The starting design is a 90-residue minibinder that rests its strands and loops against the polymerase nucleotidyl transferase domain-containing protein from the Parcubacteria group. All structures and binding effects described here are computed predictions, not laboratory measurements.

Target sequence: MTLEELKYKTESVFDKYPIKYAGVFGSFARGEEKSDSDVDIMIDYYRPFSLLDLIGLENNLKDLLQKKVDVVTENGASKYMKPNMLRDLKVFYGSR

Starting binder: MVVVKVPKEEVLSKFKKFLGEEFEEYKEYLEKAFKEEPENKLLEFELDDIGLLAGKSKDGSFYIAVQDEELYEERKDKIEKLLEILKENQ

Structure prediction before any mutation:
């Protein structure tokens, strides 16, 4: 699955939530993903936005893509991990 | 992401168990974060280099989630320990 395909498939799901941007990181962003790899997505959002909204978003993406999806918030990513995530980040929804 | 529901009165004691002596460095921060959080707010915080999310449910409990997938191997034992502590008495 290409980044362009990811963008087209997921746009309607992201439109349901107050999402500022979404981008891929990890193996998908590096072009190293396999058929069973997780899709690692970083987001930022506009308030109000709850944990239940985040869970709903993640579940909707999992159902749509029929893949393992991990959604991480930019502000909630650990200071230890965040630099690596941001280095690989490829935004496909909204703008950072 | 793995989500655990924790009764409000157990949140601080479970983080104390996880952090041990380091809890005193986080105590005021955690008390403030979990004392007045409204139901529809996403809490984003970090303990011992583990990214965490929390939200308050209508019954006064907290949903707590771990957000740290990229370093899973380096953090696996620590994350598992935290999740086990959060799940105690459930």
């Amino acid at each position: 699955m290409t980044l362009e395909e990811l963008k087209y498939k997921t746009e309607s799901v992201f439109d349901k939530y107050p999402i500022k941007y979404a981008g891929v990181f990890g193996s998908f962003a590096r072009g190293e993903e396999k058929s069973d790899s997780d899709v690692d997505i970083m987001i930022d959002y506009y308030r109000p936005f709850s944990l239940l909204d985040l869970i709903g978003l993640e579940n909707n993406l999992k159902d749509l893509l029929q893949k393992k999806v991990d959604v991480v918030t930019e502000n909630g990513a650990s200071k230890y991990m965040k630099p690596n995530m941001l280095r690989d980040l490829k935004v496909f929804y909204g703008s950072r | 992401m793995v989500v655990v529901k924790v009764p409000k009165e157990e949140v601080l004691s479970k983080f104390k168990k996880f952090l041990g002596e380091e809890f005193e460095e986080y105590k005021e921060y955690l008390e403030k974060a979990f004392k007045e959080e409204p139901e529809n707010k996403l809490l984003e915080f970090e303990l011992d280099d583990i990214g965490l999310l929390a939200g308050k449910s209508k019954d006064g409990s907290f949903y707590i989630a771990v957000q740290d997938e990229e370093l899973y191997e380096e953090r696996k034992d620590k994350i598992e320990k935290l999740l086990e502590i959060l799940k105690e008495n459930q």

Residues belong to the binder unless assigned to the target. Met1, Val3, Leu42 and Leu53 cover a hydrophobic patch around target Leu51, Leu54 and Ile55. Glu44, on the second strand, hydrogen-bonds to target Tyr45 and Thr73, while Gln67 bonds to the backbone of target Thr73 and Gly76. Further along Gln67's loop, Glu69 and Glu70 sit near like charges, target Asp70 and Asp40.

## Candidate 1

Glu44Trp + Phe45His + Glu70Asp + Glu74Pro is predicted to be very harmful, and no reliable binding arrangement emerges. Tryptophan cannot accept Glu44's hydrogen bonds, and proline removes the side chain that bonded to target Tyr80. Either loss could contribute.

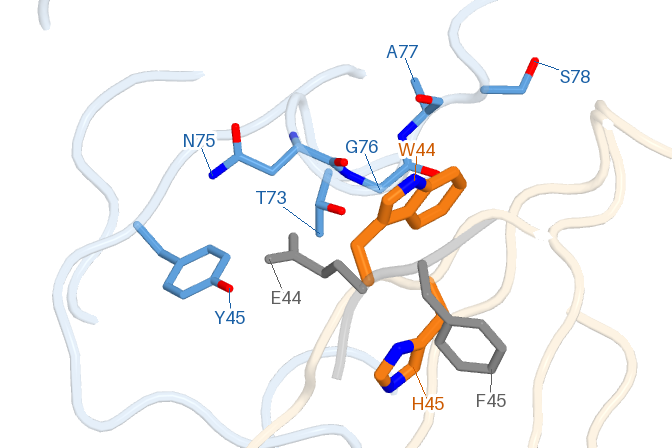
Glu44Trp + Phe45His overlaid on the earlier pose near target Tyr45, Thr73 and Gly76, with old side chains gray, new ones orange and target residues blue. In every panel, a dashed line is a polar contact in that particular model; the discussion ignores those that don't recur across predictions.

## Candidate 2

Glu44Asn + Glu70Gln is predicted to bind worse. The binder shifts, and neither new residue keeps a stable contact. Shorter, neutral asparagine may lose more than removing the charge near target Asp40 gains.

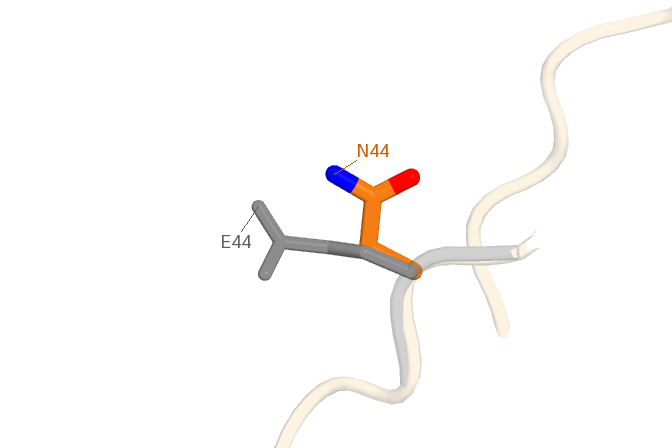
Glu44Asn, with the old binder overlaid on the new pose.

## Candidate 3

Lys41Arg + Glu44Ala + Asp49Gly + Arg75Glu is expected to be a weaker binder. It sits differently, without Glu44's hydrogen bonds or the packing of Asp49 and Arg75 against target Tyr80.

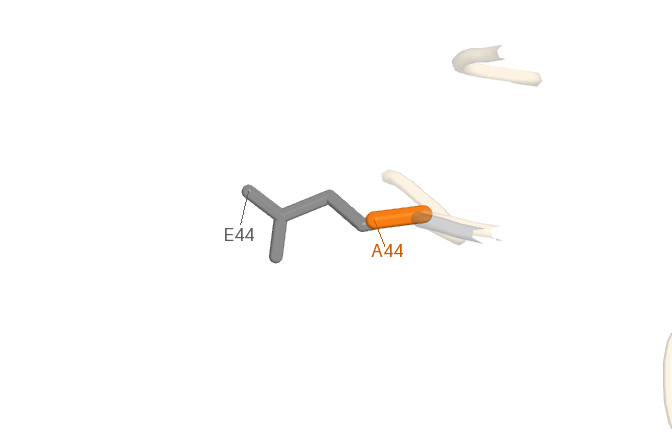
Glu44Ala, with the old binder overlaid on the new pose.

## Candidate 4

Met1Glu + Glu44Arg + Glu46Asp + Glu70Arg is predicted to impair binding severely, leaving the placement uncertain. Plausible causes include reversing the charge at position 44 and putting a charge where Met1 touched target Leu54.

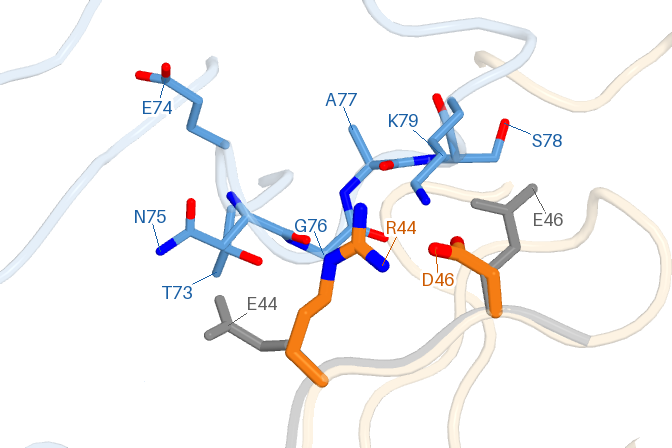
Glu44Arg + Glu46Asp on the earlier pose, near target Thr73, Ser78 and Lys79.

## Candidate 5

Leu42Ile + Leu71Tyr is predicted to improve binding. In its loop, Ile42 keeps leucine's packing against target Tyr45, Phe49, Ser50 and Leu51 and also reaches target Leu54, although a backbone hydrogen bond to target Phe49 disappears. Tyr71 loses leucine's contact with target Met81 and finds no lasting replacement. Fuller coverage of the hydrophobic patch is therefore the likelier explanation, though neither mutation is tested alone. Both carry forward into the best design so far.

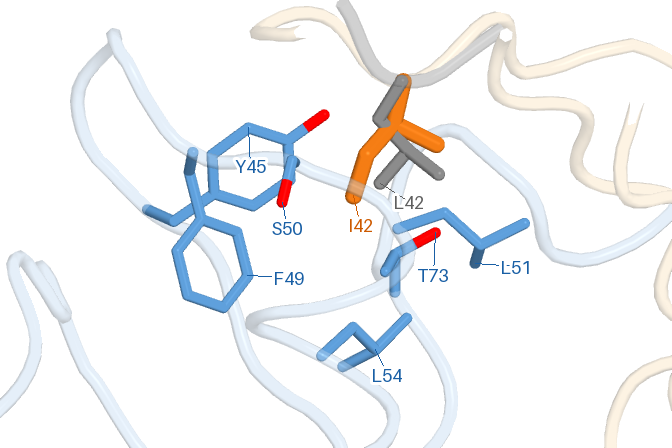
Leu42Ile among target Tyr45, Phe49, Leu51 and Leu54.

## Candidate 6

Lys41Glu + Phe45Tyr is predicted to bind far worse, with no dependable pose. Lys41 lay against target Arg47, where an opposite charge might seem welcome, and Phe45 only grazed target Gly76. The contacts do not explain this result.

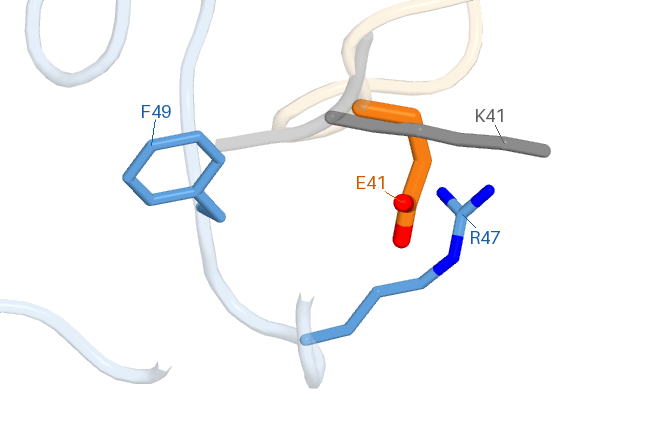
Lys41Glu on the earlier pose, beside target Arg47 and Phe49.

## Candidate 7

Glu44Phe + Asp49Pro + Leu52Lys + Glu70Ile is expected to be a much weaker binder, and it cannot be placed reliably. Phenylalanine cannot replace Glu44's hydrogen bonds, and proline may distort the loop where Asp49's backbone bonded to target Ser78.

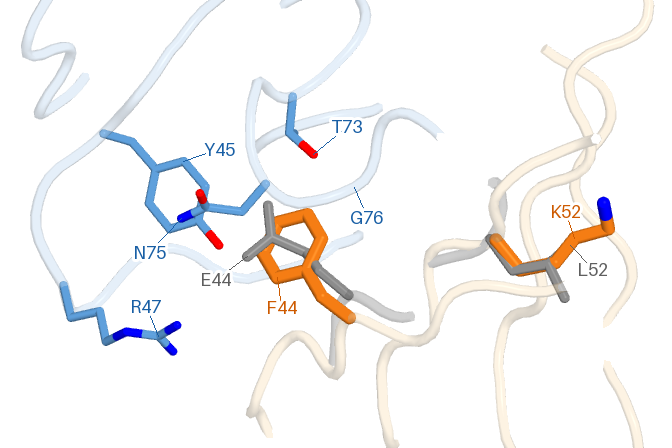
Glu44Phe + Leu52Lys on the earlier pose, near target Tyr45, Thr73 and Gly76.

## Candidate 8

Glu39Gln + Asn40Asp + Glu44Ser + Ala54Tyr is predicted to be very harmful. No convincing complex forms. Serine is probably too short to bridge target Tyr45 and Thr73, and a tyrosine on the third strand may crowd target Leu51.

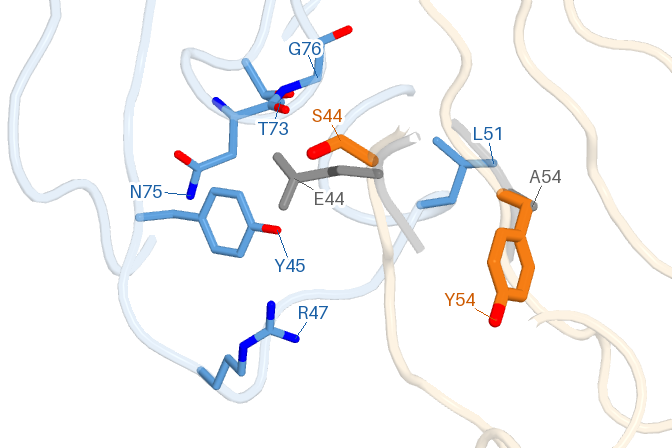
Glu44Ser + Ala54Tyr on the earlier pose, near target Tyr45, Leu51 and Thr73.

## Candidate 9

Lys41Gln + Ala54Gly + Asp68Val + Glu69Ser is predicted to bind better. Three loop residues that faced like charges become neutral: Gln41 hydrogen-bonds to target Arg47, Val68 rests against target Asp70, and Ser69 meets target Phe25. Gly54, like alanine, only brushes target Leu51.

Neighbors change too. Tyr71 now touches target Gly26 and Asn84 and hydrogen-bonds to target Arg30, while Glu70 bonds to target Ser27 and forms a salt bridge with that same arginine. Packing is lost between Glu46 and target Lys79, and between Arg75 and target Tyr80. Reduced repulsion plausibly lets the loop settle, but no single mutation can take the credit. All four carry forward into the best design so far.

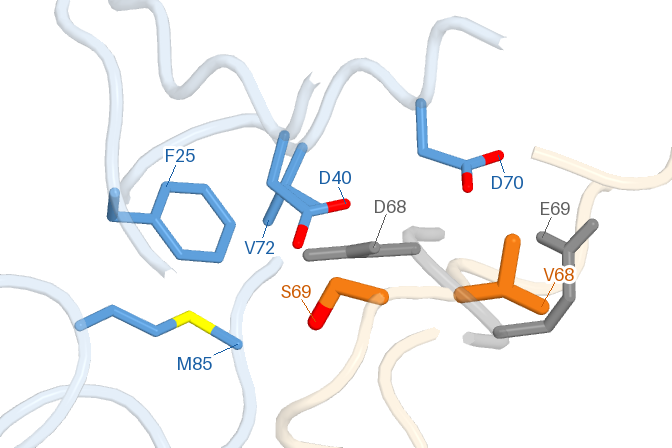
Glu69Ser + Asp68Val near target Phe25 and Asp70, with the old binder overlaid on the new pose.

## Candidate 10

Met1Trp + Leu52Gln is predicted to impair binding greatly, and the pose becomes uncertain. Met1 lay along target Leu54, Ile55 and Glu58, a helical surface that may suit a flexible chain better than a bulky ring. Leu52 hardly met the target but could support the binder's fold.

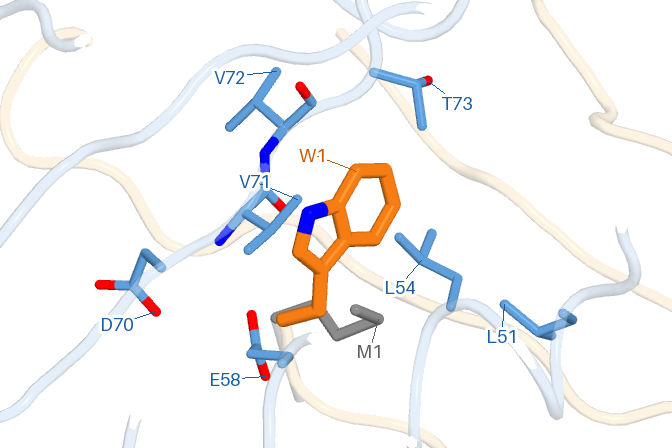
Met1Trp on the earlier pose, near target Leu54, Glu58 and Asp70.

## Candidate 11

With Met1Arg + Phe45Met + Leu52Phe + Ala65Glu, a much weaker binder is expected. It has no trustworthy pose, perhaps because Arg1 and Glu65 bring charges to the hydrophobic patch around target Leu51 and Leu54.

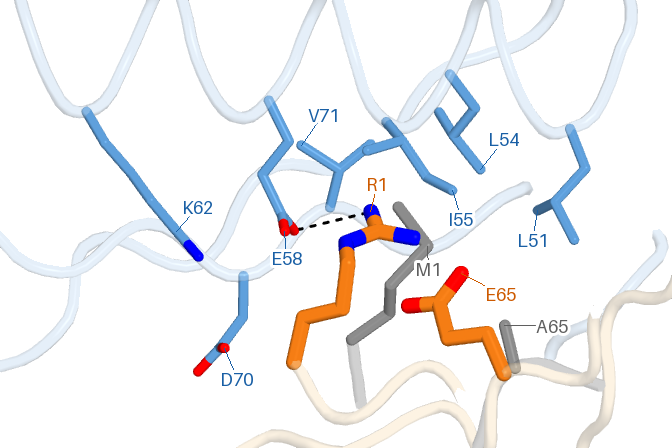
Met1Arg + Ala65Glu near target Leu51, Leu54, Ile55 and Glu58.

## Candidate 12

Ile42Ala + Glu44Asp + Phe45Trp + Tyr72Ile is predicted to bind far worse, and its placement is unresolved. Alanine probably gives up much of Ile42's packing, while isoleucine lacks the hydroxyl with which Tyr72 could bond to the backbone of target Ser78.

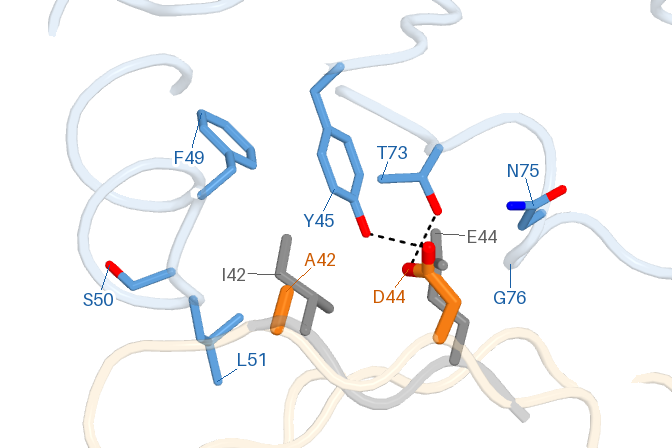
Ile42Ala + Glu44Asp near target Tyr45, Phe49, Leu51 and Thr73.

## Candidate 13

Glu44Asp + Glu70Tyr is predicted to be very harmful. One carbon shorter, Asp44 keeps the hydrogen bond to target Thr73 but loses target Tyr45. Tyr70 trades glutamate's polar network for packing against target Phe25, Met81 and Met85, while Ser69 and Tyr71 lose their contacts with that phenylalanine. The new packing apparently cannot repay these losses.

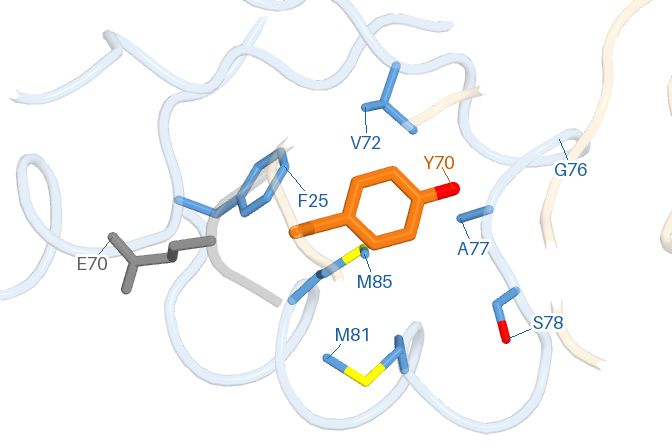
Glu70Tyr near target Phe25, Met81 and Met85.

## Candidate 14

Glu70Lys + Tyr71Leu is predicted to impair binding. Lys70 loses the bonds to target Ser27 and Arg30. Leu71 still touches target Phe25 and Met85 but cannot make tyrosine's hydrogen bonds to target Arg30 and Asp88.

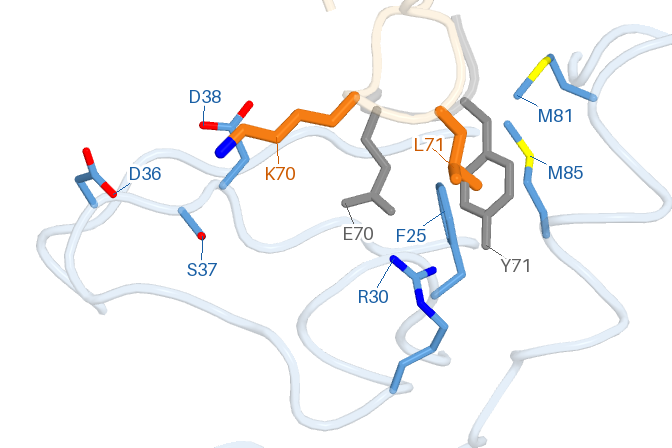
Tyr71Leu + Glu70Lys near target Phe25, Arg30 and Met85.

## Candidate 15

Val68Asp + Glu70Lys is expected to be a weaker binder. Asp68 loses valine's contact with target Asp70, and Lys70 only skims target Ser27 and Asp40. Together with the previous candidate, this suggests that pairing with target Arg30 matters more than complementing target Asp40.

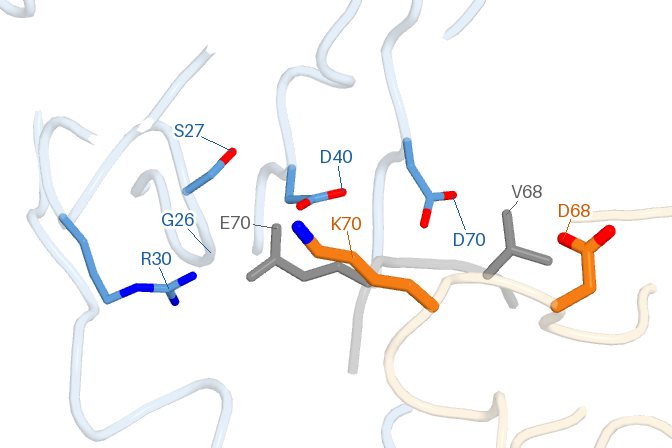
Glu70Lys + Val68Asp near target Ser27, Arg30, Asp40 and Asp70.

## Candidate 16

Glu44Ile + Gly54Val + Gln67Tyr + Tyr72Ile is predicted to bind far worse, with no credible pose. The likely cause is replacing three hydrogen-bonding side chains at once, which between them held target Tyr45, Thr73, Gly76 and Ser78.

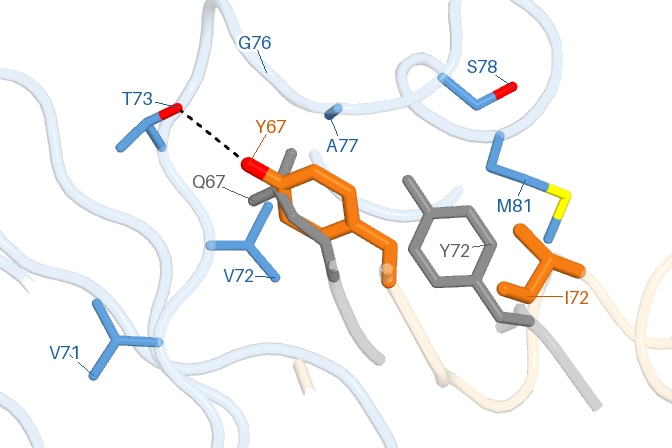
Gln67Tyr + Tyr72Ile near target Thr73, Gly76, Ser78 and Met81.

## What the predictions favor

The overall best is candidate 9, which is predicted to bind far better than the start. It carries Lys41Gln + Leu42Ile + Ala54Gly + Asp68Val + Glu69Ser + Leu71Tyr.

Final binder: MVVVKVPKEEVLSKFKKFLGEEFEEYKEYLEKAFKEEPENQILEFELDDIGLLGGKSKDGSFYIAVQVSEYYEERKDKIEKLLEILKENQ

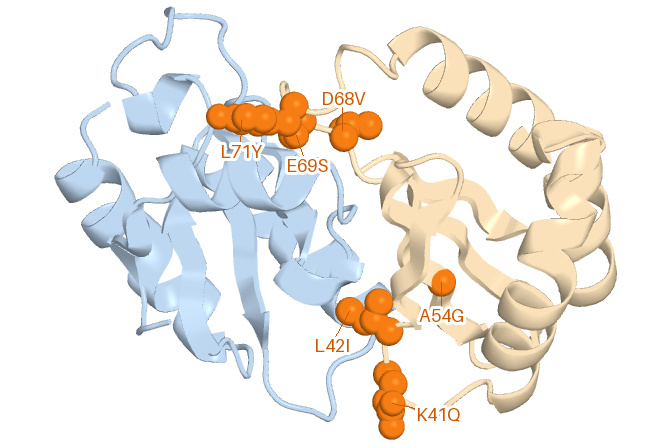
The final complex, with the target pale blue, the binder pale orange and the mutated side chains as orange spheres.

The predictions favor medium-sized hydrophobic side chains over the target helix around Leu51, supplied by binder Met1, Val3, Ile42 and Leu53. Beside this patch, they favor hydrogen bonds: Glu44 spanning target Tyr45 and Thr73, with Gln67 and Tyr72 gripping the target backbone. Neutral residues suit positions 41, 68 and 69, while position 70 is best served by a glutamate reaching target Ser27 and Arg30, and position 71 by a tyrosine that both packs and hydrogen-bonds.

Because every candidate combines mutations, these preferences remain inferences. They argue against replacing Glu44 or Glu70, putting bulk or charge at position 1, and facing target Arg47 or Asp70 with like charges. Phe45 and Leu52 also deserve caution: they scarcely touch the target, yet every candidate that changes either is predicted to bind far worse.